A minibinder against a sulfurtransferase from a Magnetococcales bacterium

The surface that the binder covers on this sulfurtransferase combines a cluster of glutamates, a short loop leading into an arginine, and a largely hydrophobic patch shared between helices. The binder is a helical protein of 83 residues.

Target sequence: MNAVTAQELKSLINQSGVVLLDVREDEEVQKRPFEGVNLIHIPMQQVPANLKLLEDYKQIVVACVVGGRSAHVCEFLNTQGFDNVSNLIGGITAWEEQ

Starting binder sequence: MSARARRVAEEVAAEVERLARGDLRMQLHAILGPFLESGDPELSRRSYERLDPAIRRSFSPEEQRLARRIVDEGVRRMREAQQ

In silico complex, binder last:
């Protein structure tokens, strides 16, 4: 499974076609939003029903709080034919530390 | 989040991978994740309170037995790790 660090994401996130997929629950996002990134927010349980929203990106970086849920979303997306997904190592927790 | 708590979260996720398949697997990660990954006491408590309703809403009666087992064990282990 592909993975990126918070530092790598900082270099990638403003490139054309790169998006952060935040799979946290609404309350988590409201309390600790990602700031300054190209973001799509789809709570993890809603991802299977919303795959069309994820088409046509060059790279999708998936994130949650520490990288656990997002790793499983990456695995699911791989089974659905997405080969351009990466897990954000350490999630928003690591992102906030930089 | 402590190293013990993070390790328990990883172990519970591995149990979900071992015991569950397909959509059940994804839904269990989604239901347990907020509780397991919380670093905030208030969010942890609210996430815990939502576990039972989420199981009932998300799963068939047959699936609920397995989901209940996994969730109850995960909750027990996480509480021990947070002591």
């Amino acid at each position: 499974m592909n993975a990126v660090t918070a530092q790598e994401l900082k270099s990638l996130i403003n490139q054309s076609g790169v998006v952060l997929l935040d799979v946290r629950e609404d309350e988590e996002v409201q309390k600790r939003p990602f700031e300054g990134v190209n973001l799509i927010h789809i709570p993890m349980q809603q991802v299977p029903a919303n795959l069309k929203l994820l088409e046509d990106y060059k790279q999708i970086v998936v994130a949650c709080v520490v990288g656990g849920r997002s790793a499983h979303v990456c695995e699911f997306l791989n089974t659905q034919g997405f080969d351009n997904v990466s897990n954000l190592i350490g999630g928003i927790t690591a992102w906030e530390e930089q | 989040m402590s190293a013990r708590a993070r390790r328990v979260a990883e172990e519970v996720a591995a149990e979900v991978e071992r015991l569950a398949r397909g959509d059940l697997r994804m839904q269990l990660h989604a239901i347990l994740g907020p509780f397991l990954e919380s670093g905030d006491p208030e969010l942890s408590r609210r996430s815990y309170e939502r576990l039972d309703p989420a199981i009932r809403r998300s799963f068939s009666p047959e699936e609920q037995r397995l989901a209940r087992r996994i969730v109850d064990e995960g909750v027990r282990r996480m509480r021990e790790a947070q002591q």

On the target, the acidic cluster comprises Glu25, Glu27 and Glu28. The loop runs from Cys64 to Gly67, followed by Gly68 and Arg69 at the start of a helix. The hydrophobic patch includes Met44, Pro48, Val73 and Phe76, with Gln45, His72 and Glu75 nearby. The binder meets this surface mainly through its second and third helices.

All structures and effects described here come from a structural model and, though plausible, are untested by experiment. Each mutant is made from the best design so far and compared with it.

1. Basically, Glu37Ala pushes predicted binding far downward. In the starting design, Glu37 of binder helix 2 lies against target Val65 and Val66, hydrogen-bonds to the backbone of Arg69 and forms a salt bridge with its side chain. Alanine can make neither polar interaction, and the mutant has no reliable modelled position on the target. Glutamate is retained.

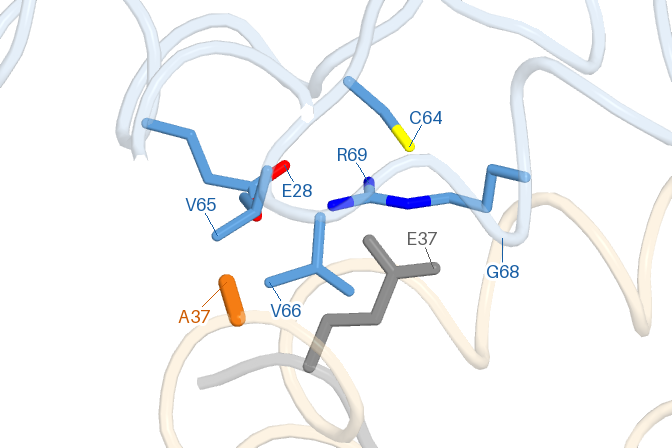
Glu37Ala laid onto the earlier design's pose, with the old side chain gray, the new one orange and target residues, including Val65, Val66 and Arg69, blue. Here and below, any dashes link polar atoms that lie close in one sampled model; the text goes by what most predictions agree on, which may be fewer bonds.

2. The model's verdict on Pro34Phe is greatly impaired binding. Pro34, in binder helix 2, rests against target Glu28 and Arg69, whereas the phenylalanine mutant yields no convincing complex. A large aromatic ring probably fits poorly where compact proline sits among these charged side chains. The mutation is discarded.

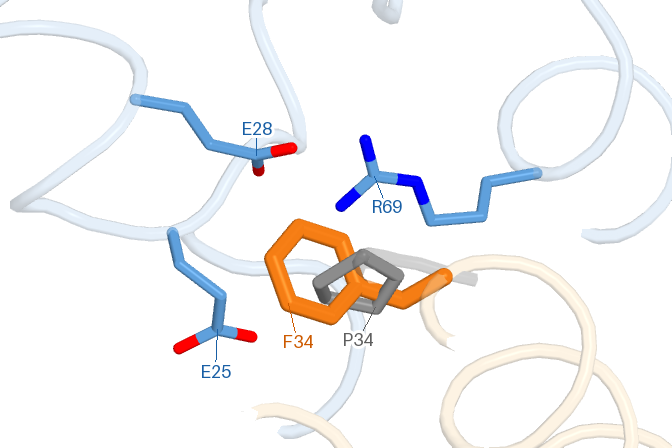
Pro34Phe with target Glu25, Glu28 and Arg69.

3. Glu62Arg on the binder puts computed binding far above that of the best design so far. Position 62 is in helix 5, where neither residue makes lasting contact with the target. Elsewhere, binder Met26 gains contact with target Pro48, while binder Glu37 reaches Cys64 and hydrogen-bonds to the Val65 backbone. Binder Glu17 loses both its hydrogen bond to target His72 and its unfavorable proximity to Glu75, and binder His29 leaves target Met44. The charge reversal may act through long-range electrostatics or a shift in how the binder sits, but no direct contact explains it. Arg62 is carried forward.

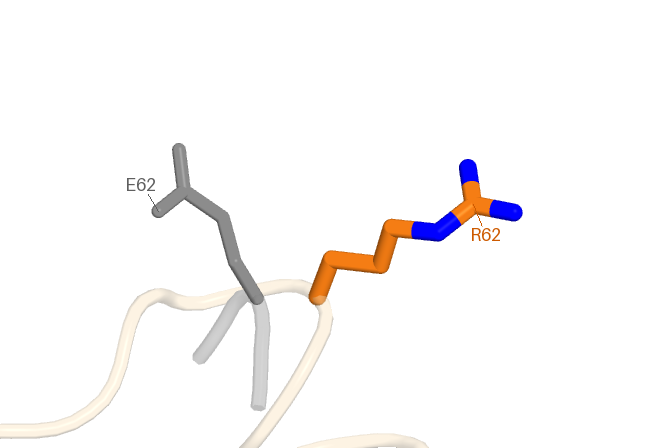
Glu62Arg, with no target residue close enough to be drawn.

4. The predicted grip of the Pro34Val mutant on the target loosens sharply. Valine touches target Glu25 in place of proline's partners, Glu28 and Arg69, and binder Gln27 gains hydrogen bonding to target Gln45. Taken with the phenylalanine result, this suggests that proline's particular shape, or its effect on the helix backbone, matters more than simple hydrophobicity. Proline stays.

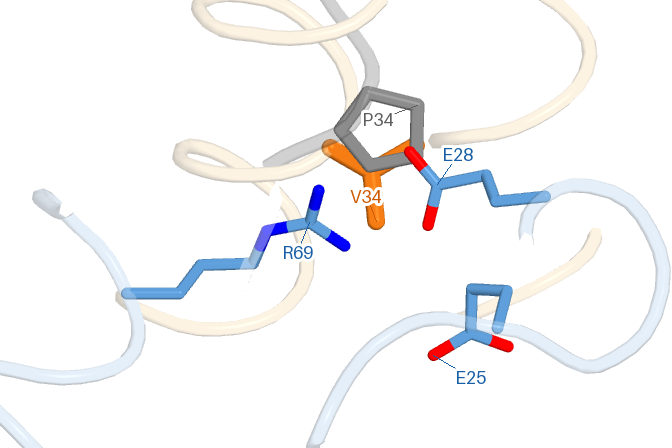
Pro34Val with target Glu25, Glu28 and Arg69.

5. In silico, the Ser38Thr mutant's affinity falls far below that of the best design so far. Ser38 of binder helix 2 only grazes target Glu28 and Val65. Threonine settles against Val65, but binder Pro34 loses target Glu28, and binder Leu43 loses Glu25 and Glu27. The added methyl group may wedge the binder away from the acidic cluster. Serine is kept.

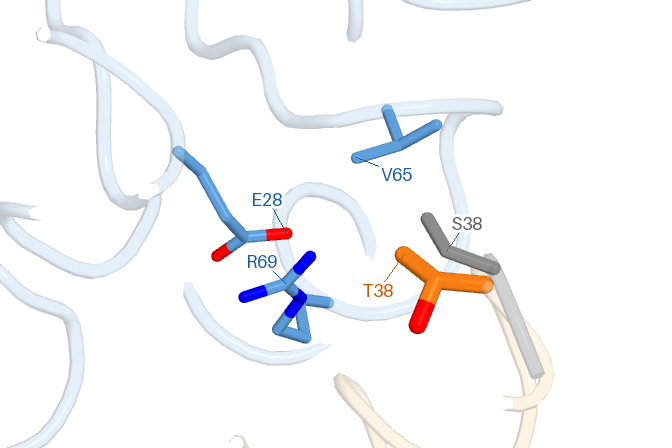
Ser38Thr with target Glu28, Val65 and Arg69.

6. The interface after Gly33Ala is predicted to be much less stable. Gly33, in binder helix 2, makes only glancing contact with target Arg69, and with alanine the binder cannot be placed with confidence. Although alanine generally favors helices, there is probably too little room here even for a methyl group. Glycine remains.

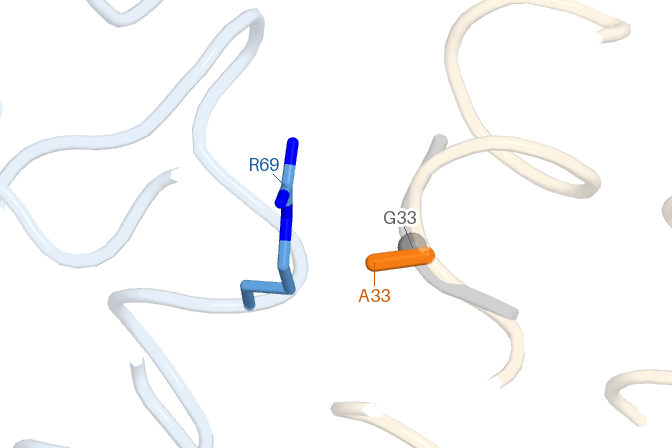
Gly33Ala with target Arg69.

7. In essence, Glu37Phe drives modelled binding steeply downward. In the best design so far, binder Glu37 nestles against target Cys64, Val65, Val66 and Arg69, hydrogen-bonds to the backbone of Val65, Gly68 and Arg69, and pairs with the Arg69 charge. Phenylalanine, like alanine, gives no dependable binding arrangement and is rejected. Backbone NH groups at the start of a helix commonly welcome an anion, which may be why hydrophobic bulk is no substitute.

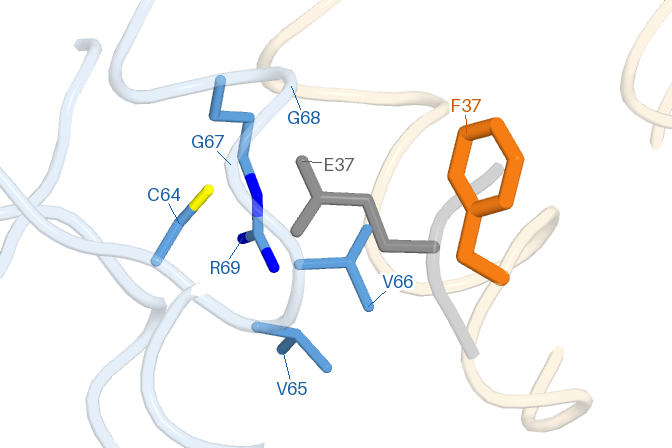
Glu37Phe laid onto the earlier design's pose, with target residues Cys64 through Arg69.

8. For Arg25Asp, the model reports severely impaired binding. Arg25 of binder helix 2 just brushes target Glu75, while aspartate instead hydrogen-bonds to target His72. The direct contacts alone do not explain the loss. One possibility is that turning a positive charge negative near Glu75 costs more than the new bond returns. Arginine is retained.

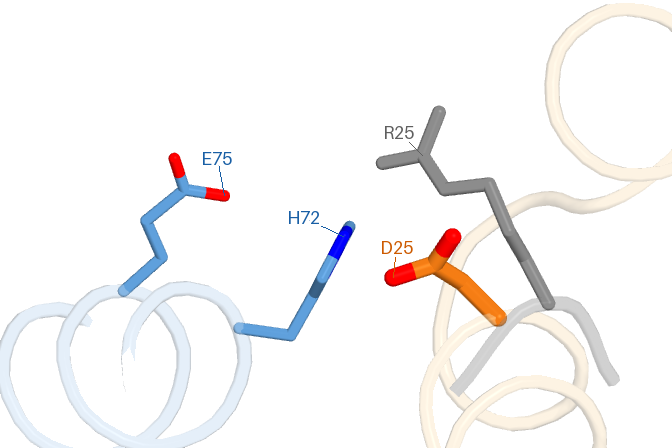
Arg25Asp with target His72 and Glu75.

9. His29Gln on the binder leaves predicted binding below that of the best design so far. His29, in helix 2, both leans on target His72 and hydrogen-bonds to it. Glutamine keeps the contact without the bond, but it also lacks the flat aromatic ring that may suit the target's imidazole, so the bond need not be the cause. Histidine stays.

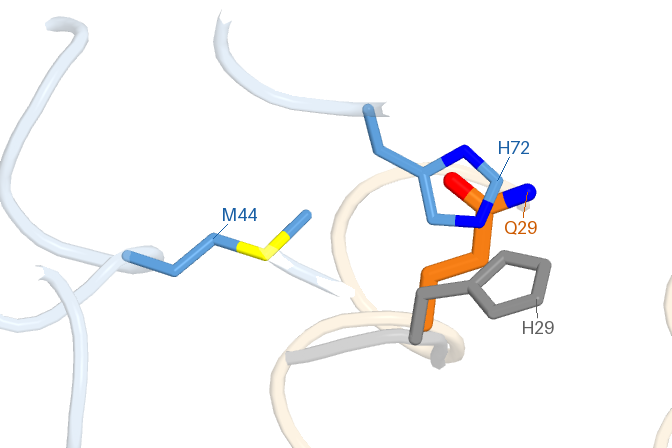
His29Gln with target Met44 and His72.

10. The Glu37Asp mutant's computed grip loosens. Aspartate preserves the salt bridge with target Arg69 and the contact with Val65 and Val66, but gives up the backbone hydrogen bonds and the close fit against Cys64 and Arg69. Binder Arg25 gains a salt bridge with target Glu75. The setback is smaller than with alanine or phenylalanine, suggesting that charge supplies part of the benefit and glutamate's longer reach adds to it. Glutamate is kept.

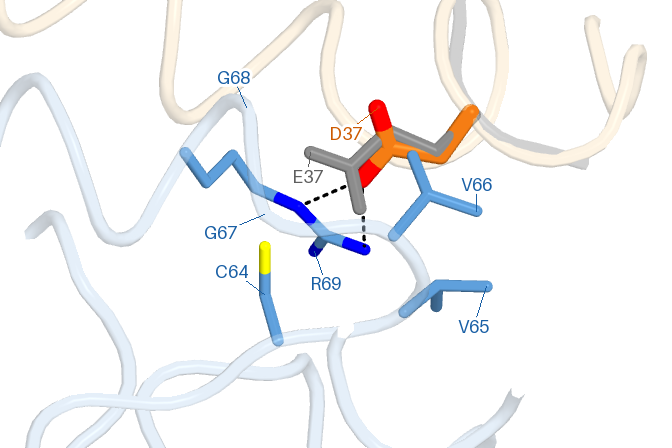
Glu37Asp with target residues Cys64 through Arg69.

11. In the calculation, the Arg46Glu mutant's affinity declines greatly. Arg46 of binder helix 3 forms a salt bridge with target Glu27, and the mutation places a negative charge beside that same carboxylate. Binder Pro34 also loses contact with target Arg69. Exchanging attraction for repulsion is the likely cause, and the mutation is dropped.

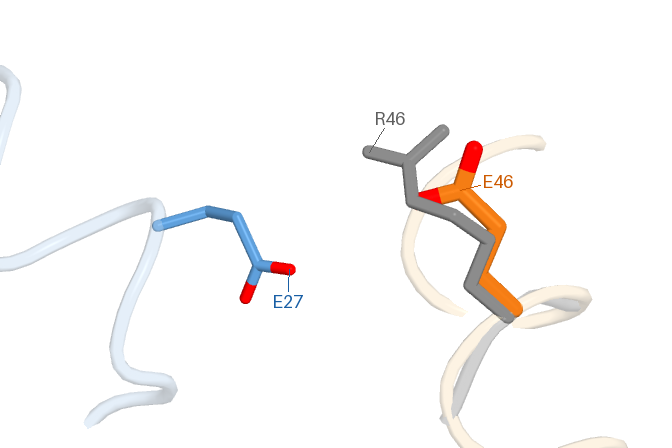
Arg46Glu with target Glu27.

12. After Arg50Glu, the modelled interface is far less stable. Arg50, a turn further along binder helix 3, forms salt bridges with target Glu25 and Glu27. Glutamate finds no persistent partner, and binder Leu43 loses touch with target Glu25. As at position 46, the acidic cluster appears to call for a positive charge, and arginine remains.

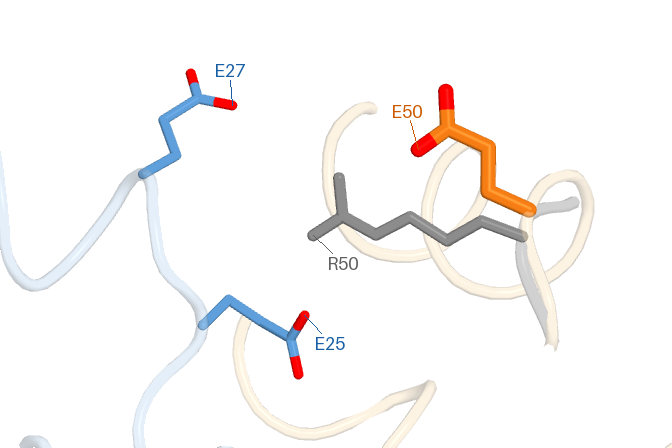
Arg50Glu with target Glu25 and Glu27.

13. Put simply, Leu43Ile sends expected binding sharply downward. Leu43 of binder helix 3 lies across target Glu25, Glu27 and Glu28. Isoleucine misses Glu28, although binder Asp40 gains a salt bridge with target Lys31. Glutamates offer nonpolar methylene groups as well as charge, and isoleucine, which branches closer to the backbone, may cover them less well or suit the helix less. Leucine is retained.

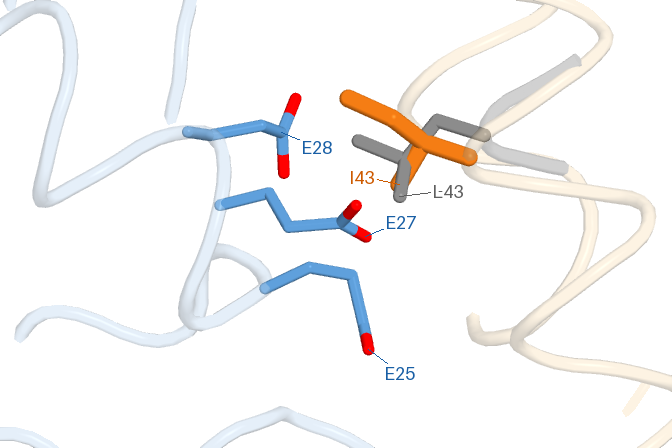
Leu43Ile with target Glu25, Glu27 and Glu28.

14. Model output for Met26Ala shows strongly impaired binding. Met26 extends from binder helix 2 onto target Met44, Pro48 and Phe76. With alanine, no trustworthy complex emerges, presumably because a methyl group is too short to cover this hydrophobic patch. The mutation is set aside.

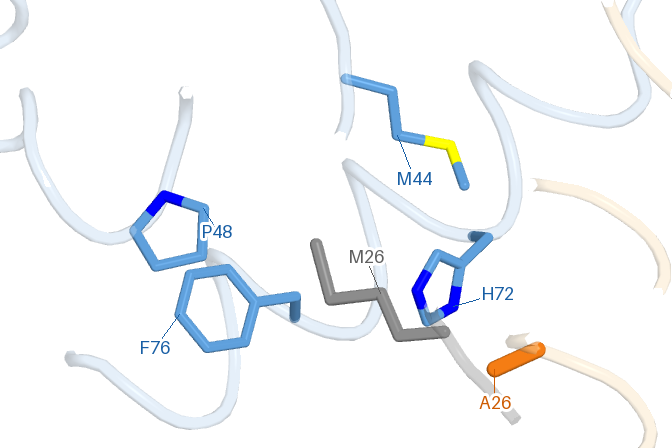
Met26Ala with target Met44, Pro48, His72 and Phe76.

15. Met26Tyr on the binder lifts predicted binding above that of the best design so far. Tyrosine keeps the contacts with target Met44, Pro48 and Phe76, reaches Val73 and hydrogen-bonds to the Met44 backbone. Elsewhere, binder Arg25 gains a salt bridge with target Glu75, while binder Glu37 loses its bond to the target's Gly68 backbone. The ring plausibly fills the patch more fully, with its hydroxyl securing a polar edge. Tyr26 is carried forward alongside Arg62.

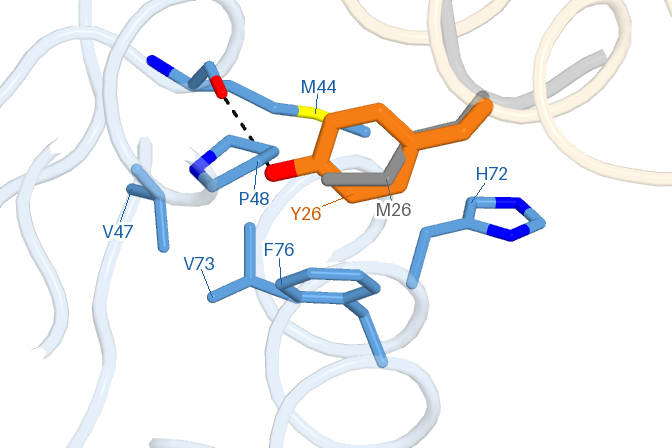
Met26Tyr with target residues including Met44, Pro48, Val73 and Phe76.

16. The modelled hold of the Leu43Phe mutant on the target loosens. Phenylalanine touches the same target glutamates as leucine. However, binder Pro34 loses target Glu28, and binder Glu37 loses its contact with Cys64 and its bond to the Val65 backbone. The larger side chain may keep its own partners at the price of displacing helix 2. Leucine stays.

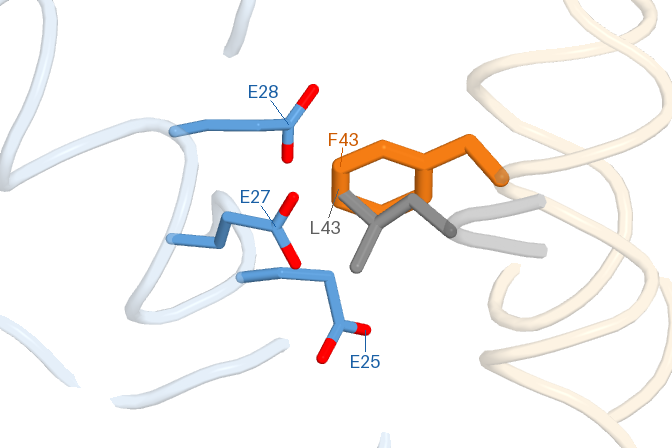
Leu43Phe with target Glu25, Glu27 and Glu28.

17. The interface after His29Tyr is predicted to be about as stable as before. Tyrosine rests against target His72 without histidine's hydrogen bond. Since glutamine also lacks that bond and fares worse, an aromatic ring may matter more here than the bond itself. With no clear gain, histidine is kept.

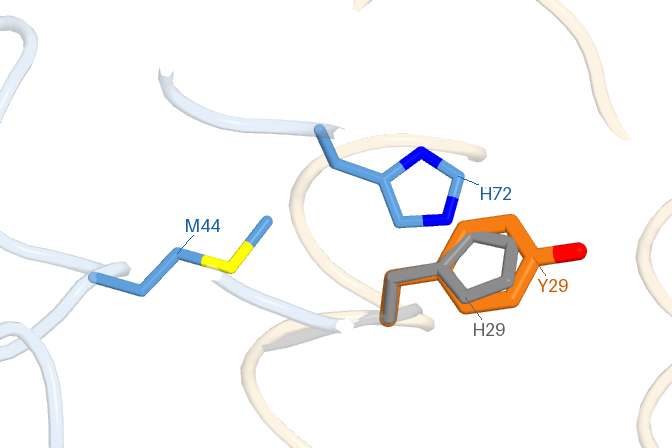
His29Tyr with target Met44 and His72.

The best design overall is Met26Tyr + Glu62Arg. It is predicted to bind far better than the starting design, and its interface is modelled with confidence.

Final binder sequence: MSARARRVAEEVAAEVERLARGDLRYQLHAILGPFLESGDPELSRRSYERLDPAIRRSFSPREQRLARRIVDEGVRRMREAQQ

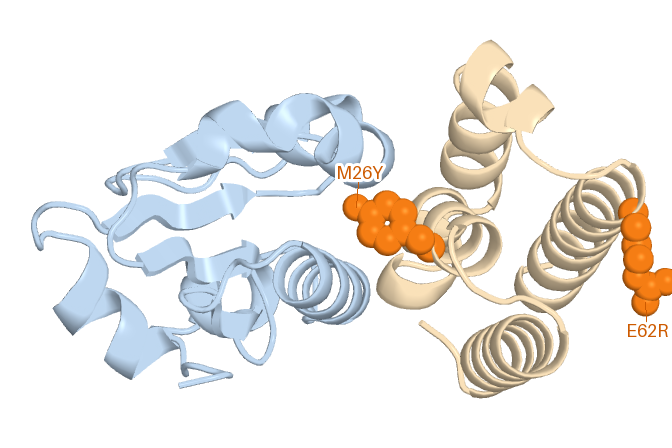
The whole final complex, with the target pale blue, the binder pale orange and the side chains changed by Met26Tyr + Glu62Arg as orange spheres.

The predictions favor a binder that meets each part of this surface with matching chemistry. At the target's loop and Arg69, they favor glutamate at binder position 37, which has both the charge and the length to reach the backbone. Over the hydrophobic patch they favor a large side chain at 26, with tyrosine ahead of methionine, and beside target His72 an aromatic ring at 29. Opposite the target's glutamates they favor arginine at 25, 46 and 50, together with leucine at 43. Arginine is also preferred at 62, away from the interface, for reasons that remain uncertain.

The same predictions argue against acidic residues at binder positions 25, 46 and 50, a shorter or nonpolar side chain at 37, truncation at 26, and isoleucine or phenylalanine at 43. They also favor leaving the binder's compact Gly33, Pro34 and Ser38 as they are, since at 33 and 38 even an added methyl group is computed to weaken binding greatly.